# Side-chain changes in a minibinder against a Rieske protein

The binder covered a patch of the Rieske (2Fe-2S) protein made of several strands, a proline-rich loop, and neighbouring loops bearing histidines and tryptophans. It was a 63-residue minibinder with three helices, and helix 1 supplied most of the contacts.

Target sequence: MIEVCKVEEVEHGGGKVVKVKGVEVGIFNIDGEFYALLNSCCHQRGPVCTGDIRKRVGGDVPPLGKLPEEYFTEDYVVICPWHGWAYDIKTGKHAGDPDIRIPTYKVVVEEQTVYLDV

Starting binder: GLNLTPEQEKDYFRTIQLFDIIYFNYKKEGIEFTKENSHKLFHKLYKYTTDEMIDEVYNRIRQ

The predicted pose of the binder on its target:
Amino acid sequence: MIEVCKVEEVEHGGGKVVKVKGVEVGIFNIDGEFYALLNSCCHQRGPVCTGDIRKRVGGDVPPLGKLPEEYFTEDYVVICPWHGWAYDIKTGKHAGDPDIRIPTYKVVVEEQTVYLDV
Amino acid sequence: GLNLTPEQEKDYFRTIQLFDIIYFNYKKEGIEFTKENSHKLFHKLYKYTTDEMIDEVYNRIRQ
Repeated sequence: MIEVCKVEEVEHGGGKVVKVKGVEVGIFNIDGEFYALLNSCCHQRGPVCTGDIRKRVGGDVPPLGKLPEEYFTEDYVVICPWHGWAYDIKTGKHAGDPDIRIPTYKVVVEEQTVYLDV
Repeated sequence: GLNLTPEQEKDYFRTIQLFDIIYFNYKKEGIEFTKENSHKLFHKLYKYTTDEMIDEVYNRIRQ
């Protein structure tokens, strides 16, 4: 495990990009729980973890010309600033295609310090 | 960028996420999700979404 930041460096609902062993990783604080994603969008390697953090919404895929049934979740996405690809912060999965996934890392918080398993 | 009101900003980020869901799944099925389709869908779905917001998402996601 490698120390990467202090808990107070990442506000609730926020994120921070750190560099560990030559890898850029986004650290996210969601309601006091910490998550870590590789800072490389599956599309064109954009800096996904610098993107906006928003509450995740879901919906079915409607037939053409019909409306989806939208629903809200307790989860959050980060939205890549380059092309708008949204990824679930807990799982790294793309909102529209779950076969598209950003690598995640194990996070341990101990005594106000955030550690990564990289 | 877009100069959005708080209501528009909320609907913009919902538009991005649902656009990701619909576009990628239609693409898998060989269904074209046109700009015109997107205007009809998102104006019915979200009150504060504008054509400029929808087109910004449409153009970015397709690159």

All structures here were computer models, and all effects on binding were predicted from them rather than measured. Each trial altered the best design so far, which I call the template.

## The target's proline-rich loop, V57 and D97

Let's talk about trial 1, K44→P in binder helix 2. It was predicted to hurt binding. Proline still touched target L67, as lysine had, but binder Y26 lost contacts with target P62 and P63. Proline lacks the backbone NH that a helix needs, so it may have unsettled this flank.

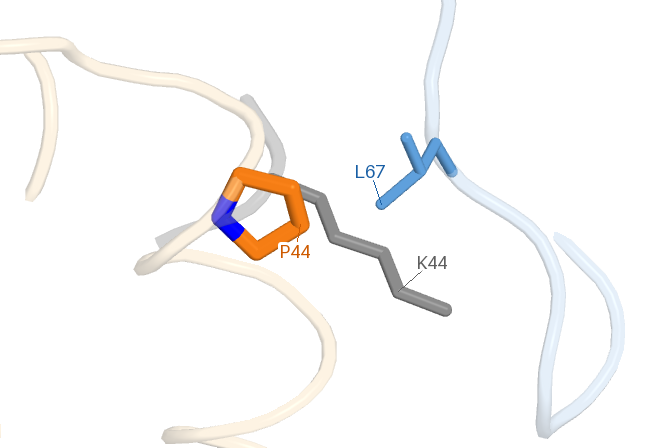
Binder K44→P beside target L67, with the old side chain gray, the new one orange and target residues blue. Each close-up shows one of several predicted models, with close polar atoms joined by dashes; the description keeps to bonds found in a majority of the models.

Predicted binding strength for trial 2, Q17→E with N37→Y, was far lower than the template's. In helix 1, Q17 had hydrogen-bonded to the backbone of target K55 and V57. Glutamate, which cannot donate a hydrogen bond, kept only the V57 link. In helix 2, Y37 gained a bond to target G65, while binder Y26 lost its bonds to target P63 and L64. Either change could have been responsible.

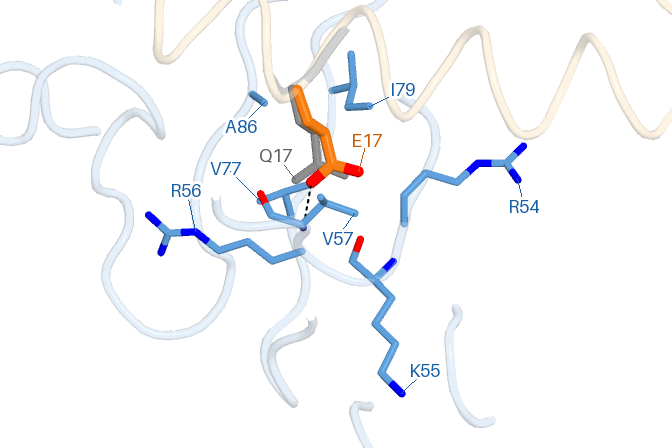
Binder Q17→E with target K55, R56, V57 and V77.

For trial 3, K28→S at the end of helix 1, the computed call was weakened binding. Lysine had lain against target D97 and formed a salt bridge with it. The short, neutral serine made no lasting contact, so the lost charge pair was the likely cost.

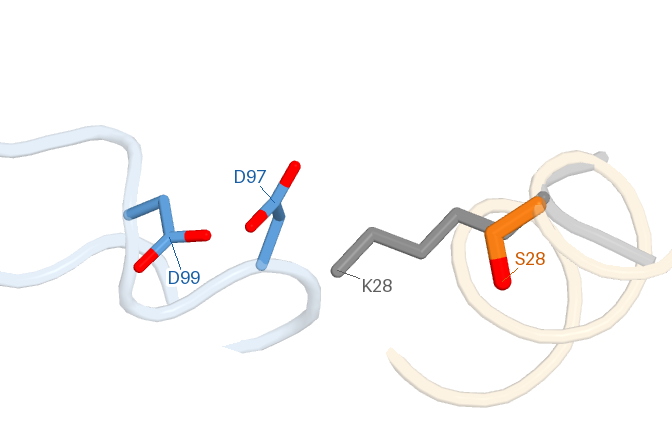
Binder K28→S near target D97 and D99.

When Y26→E and K44→E were applied in trial 4, the modelled binding weakened greatly. The helix 1 tyrosine had rested against target V61, P62 and L64 and hydrogen-bonded to that loop's backbone. E26 kept none of this, and E44 only grazed target L67. Carboxylates probably suited this greasy loop poorly, though the two effects could not be separated.

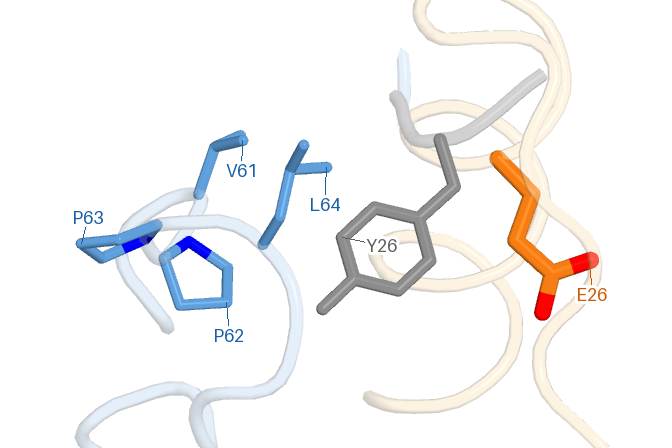
Binder Y26→E with target V61, P62, P63 and L64.

## The middle of helix 1 and the helix 2 flank

In silico, trial 5, R14→I with D20→F, sharply lowered affinity. Isoleucine touched target V57 and F72 but gave up arginine's salt bridge to target E70. Phenylalanine lay against target G84, W85 and H94 but could not replace aspartate's hydrogen bond to the target A86 backbone. The added nonpolar contact apparently failed to repay these polar losses in helix 1.

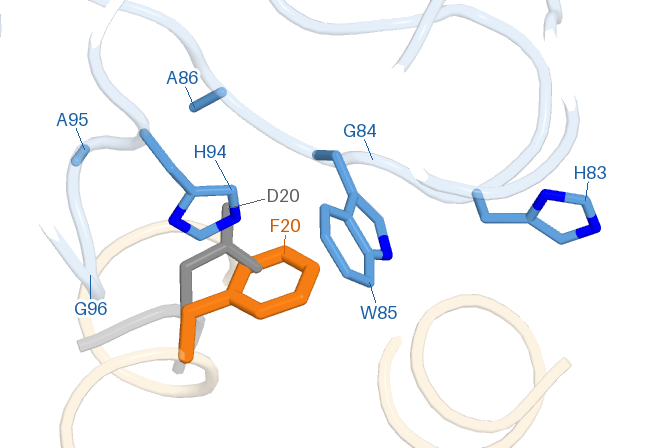
Binder D20→F with target G84, W85, A86 and H94.

Trial 6 brought E32→D and L41→M, which were predicted to help binding. Binder position 32, in a loop, only brushed target L64 before and after. In helix 2, leucine had touched target P68, and the longer, flexible methionine reached L67 too. Binder I22 and I31 also picked up target P68 and L64, respectively. A snugger fit along this loop was a plausible cause, and both changes entered the template.

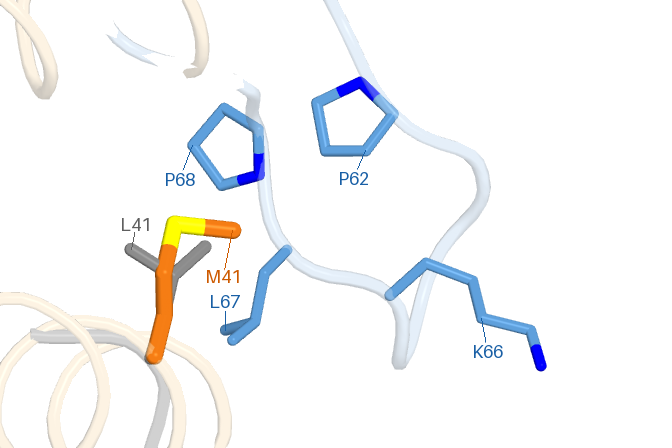
Binder L41→M with target L67 and P68.

Expected binding strength for trial 7, I21→R with M41→I, was lower than the template's. In helix 1, I21 had sat against target G58 and A95. Arginine instead hydrogen-bonded to the backbone of target V57, G58 and D60. I41 still touched target L67 and P68, but binder I22 and N37 lost their contacts with that loop. The new hydrogen bonds did not bring a net gain.

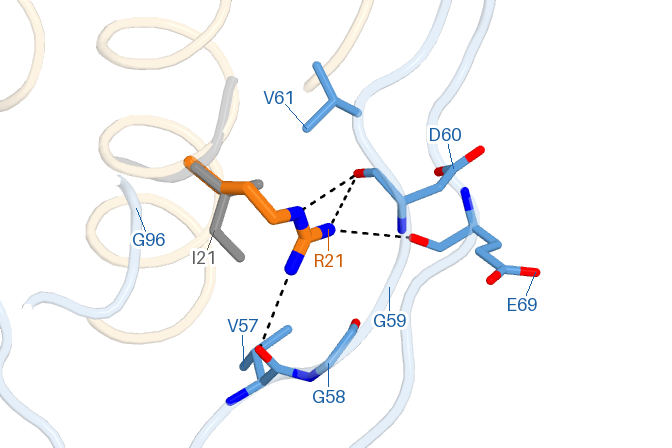
Binder I21→R with target V57, G58, G59, D60 and V61.

For trial 8, F13→Y with I21→R, the prediction was weaker binding. In helix 1, tyrosine kept phenylalanine's contacts with target D52, R54 and I79 and added a hydrogen bond to D52. R21 bonded to the target V57 backbone and touched V61, leaving G58 and A95. In both arginine variants, binder F24 lost target G96. That suggested a compact side chain fitted position 21 better, although arginine was never tested alone.

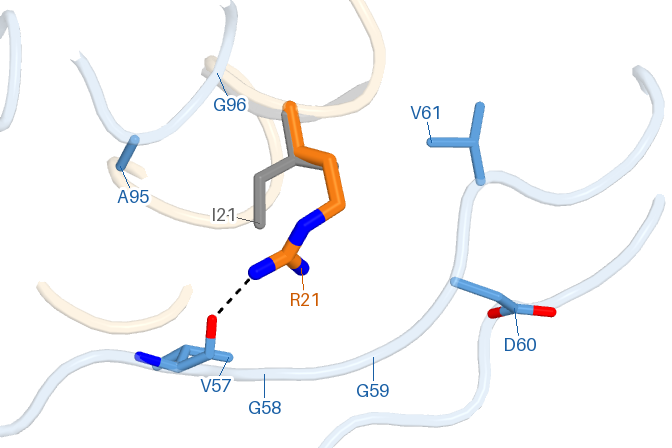
Binder I21→R with target V57, G58, V61 and A95.

## Around the target's R54, E70 and P68

With F13→L applied in trial 9, predicted binding weakened greatly. The phenyl ring had spanned target D52, R54 and I79, whereas leucine reached only R54. As this was the only change, it suggested that hydrophobicity was not enough here and that the ring's broad, flat face mattered.

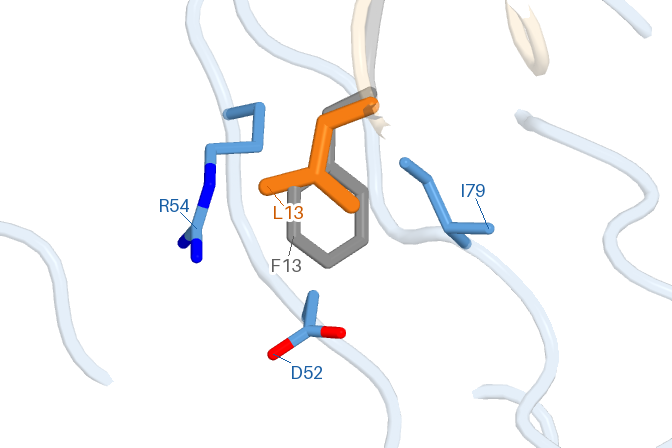
Binder F13→L with target D52, R54 and I79.

In the model, trial 10, E9→F early in helix 1, lowered affinity. Glutamate had only skimmed target R54, and phenylalanine found no stable partner. Losing a negative charge near that arginine may have mattered. Distant contacts also vanished, including binder M41 with target L67, which the local contacts did not explain.

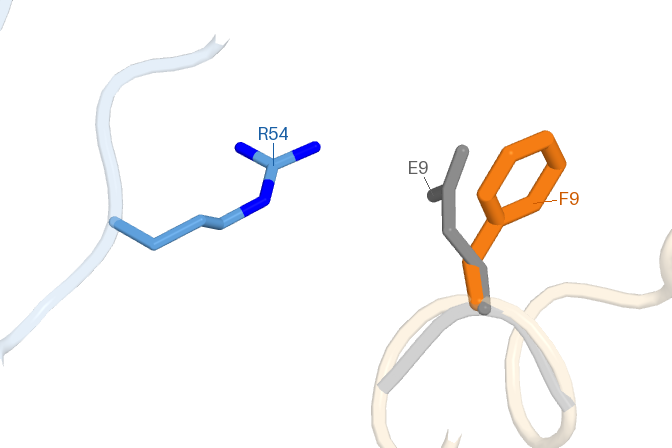
Binder E9→F near target R54.

Next came trial 11, L18→Y with M41→F, predicted to leave binding about the same. In helix 1, leucine had touched target E70. Tyrosine also reached target G59 and P68 and hydrogen-bonded to the D60 backbone, while F41 kept methionine's partners. However, binder I21 lost target G58 and binder I22 lost P68, so the rings may simply have traded contacts with their neighbours. The template was kept.

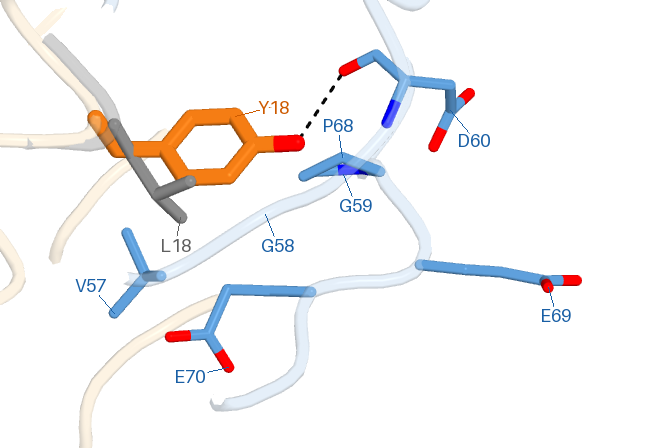
Binder L18→Y with target G59, D60, P68 and E70.

Computed binding strength for trial 12, T15→I with N37→E, was higher than the template's. Position 15 had no persistent target contact with either residue, though isoleucine might have stabilized helix 1. E37 kept asparagine's contact with target L64 and added a hydrogen bond to the G65 backbone. Y37 had bonded there too in trial 2, so that bond alone was no guarantee. Both changes were carried forward, with neither isolated as the cause.

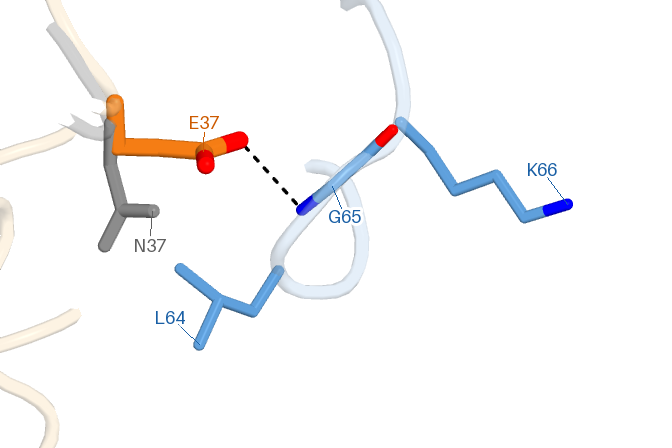
Binder N37→E with target L64, G65 and K66.

For trial 13, F13→I with L45→M, the computed call was reduced binding. Isoleucine held target R54 and I79 but missed D52, again covering less than the ring. In helix 2, methionine touched target L67 and P68 just as leucine had, while binder E37 lost its bond to target G65. Given trial 9, position 13 was the likelier source of the drop.

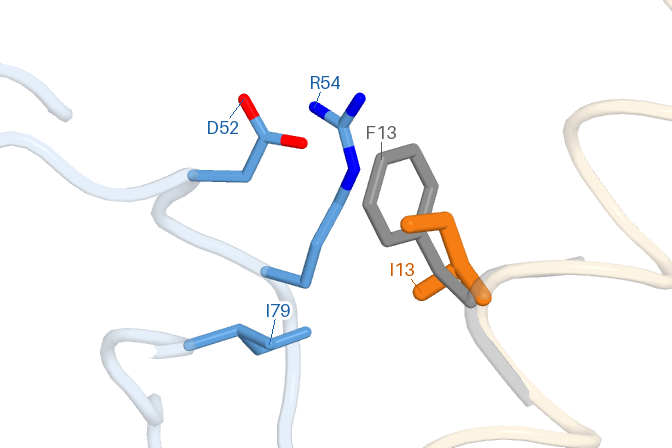
Binder F13→I with target D52, R54 and I79.

When L45→Y was applied alone in trial 14, modelled binding fell a long way. Tyrosine kept target L67 but lost P68. Over in helix 1, binder I21 came away from target G58 and G96, and binder I22 from P62. The bulkier side chain probably disturbed how the helices sat against the target's loop.

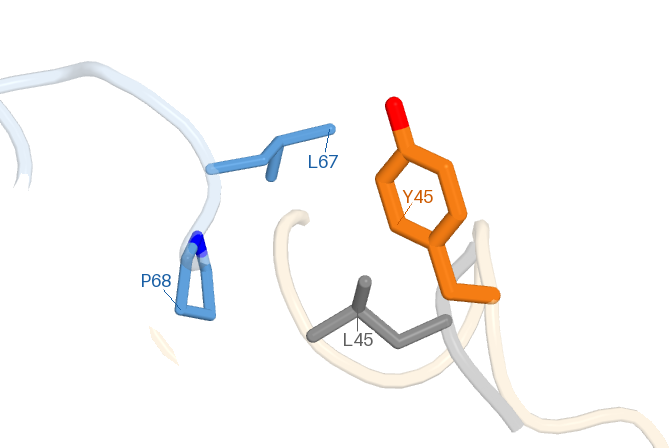
Binder L45→Y with target L67 and P68.

## The target's C80–A86 segment

In silico, trial 15, D20→N, raised affinity. Aspartate had bonded to the target A86 backbone and touched H94. Asparagine kept those interactions, added hydrogen bonds to the target G84 backbone and to H94, and nestled against W85. Its neutral amide both donates and accepts hydrogen bonds, which likely suited this spot better than a carboxylate or the phenyl ring of trial 5. N20 joined the template.

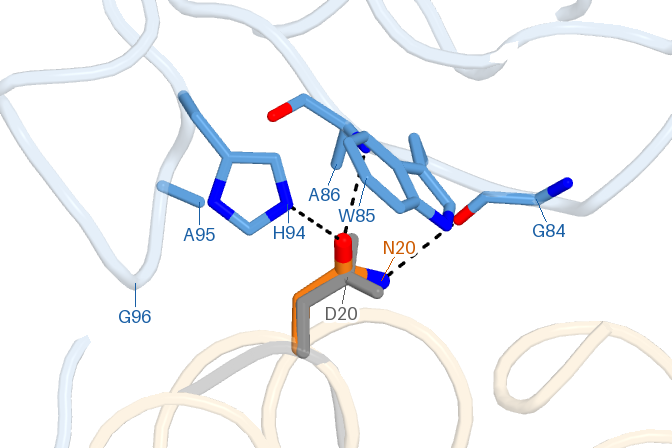
Binder D20→N with target G84, W85, A86 and H94.

Trial 16 was I61→L in binder helix 3, and it was predicted to make little difference to binding. Both isomers touched target G84. The backbone hydrogen bond from this position to target W85 disappeared, while binder Y26 regained bonds to target P63 and L64, perhaps compensating. The template retained I61.

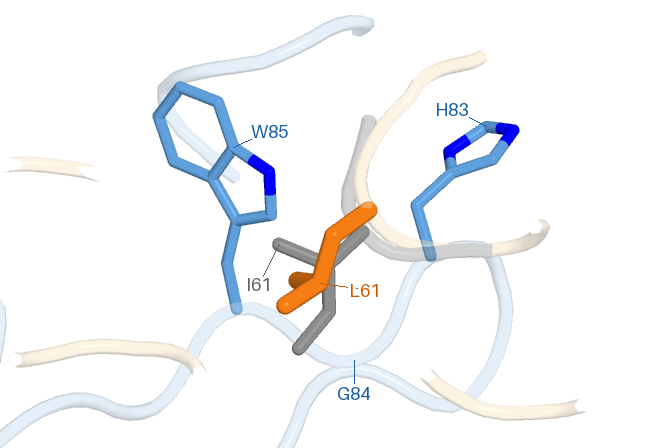
Binder I61→L with target H83, G84 and W85.

Predicted binding strength for trial 17, F24→N with R60→I, was below the template's. In helix 1, F24 had covered target W85, H94, G96, D97 and I100, but asparagine only grazed H94. In helix 3, R60 had hydrogen-bonded to the backbone of target C80, P81 and W82, and isoleucine kept just the contact with H83. Either loss could have explained the drop.

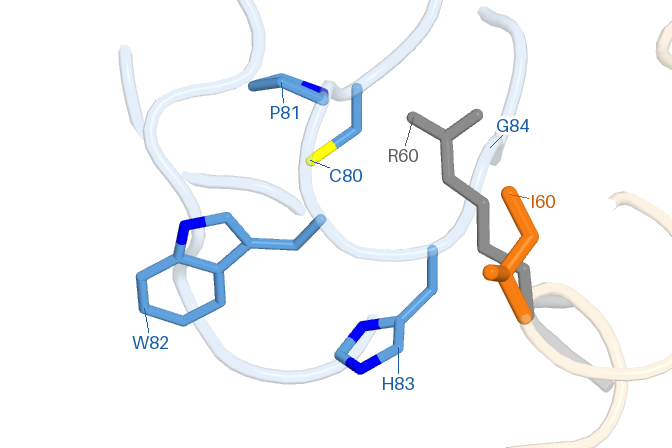
Binder R60→I with target C80, P81, W82 and H83.

## What this target wants

The best design overall came from trial 15 and carried T15→I, D20→N, E32→D, N37→E and L41→M. It was predicted to bind far better than the starting binder, with a confidently modelled interface.

Final binder: GLNLTPEQEKDYFRIIQLFNIIYFNYKKEGIDFTKEESHKMFHKLYKYTTDEMIDEVYNRIRQ

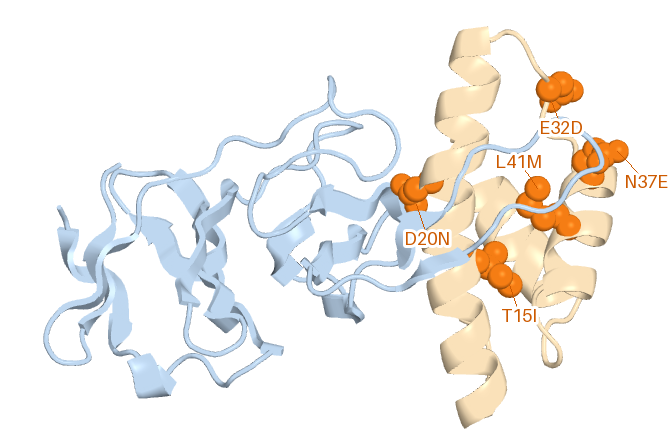
The whole final complex, with the target pale blue, the binder pale orange and side chains that differ from the start as orange spheres.

The predictions favored a binder anchored by helix 1. Single changes gave the clearest evidence: phenylalanine at 13 over target D52, R54 and I79, asparagine at 20 against target G84–A86 and H94, and lysine at 28 beside target D97. They also favored keeping binder E9, K44 and L45.

Paired changes pointed less firmly to binder R14 opposite target E70, the Q17 amide against the target's strand backbone, and a compact nonpolar residue at 21. They also supported binder F24 near target W85, binder Y26 on the proline-rich loop, and binder R60 along the target C80–W82 backbone. Binder M41 and E37 accompanied predicted gains, as did I15 and D32, but none was tested alone. Binder position 61 accepted either isoleucine or leucine.

The models argued against aliphatic residues at binder position 13, phenylalanine at 9, serine at 28, proline at 44 and tyrosine at 45. More tentatively, they disfavored arginine at 21 and glutamate at 17, 26 or 44. Extra contacts from one side chain were no assurance of better predicted binding, especially when its neighbours lost theirs.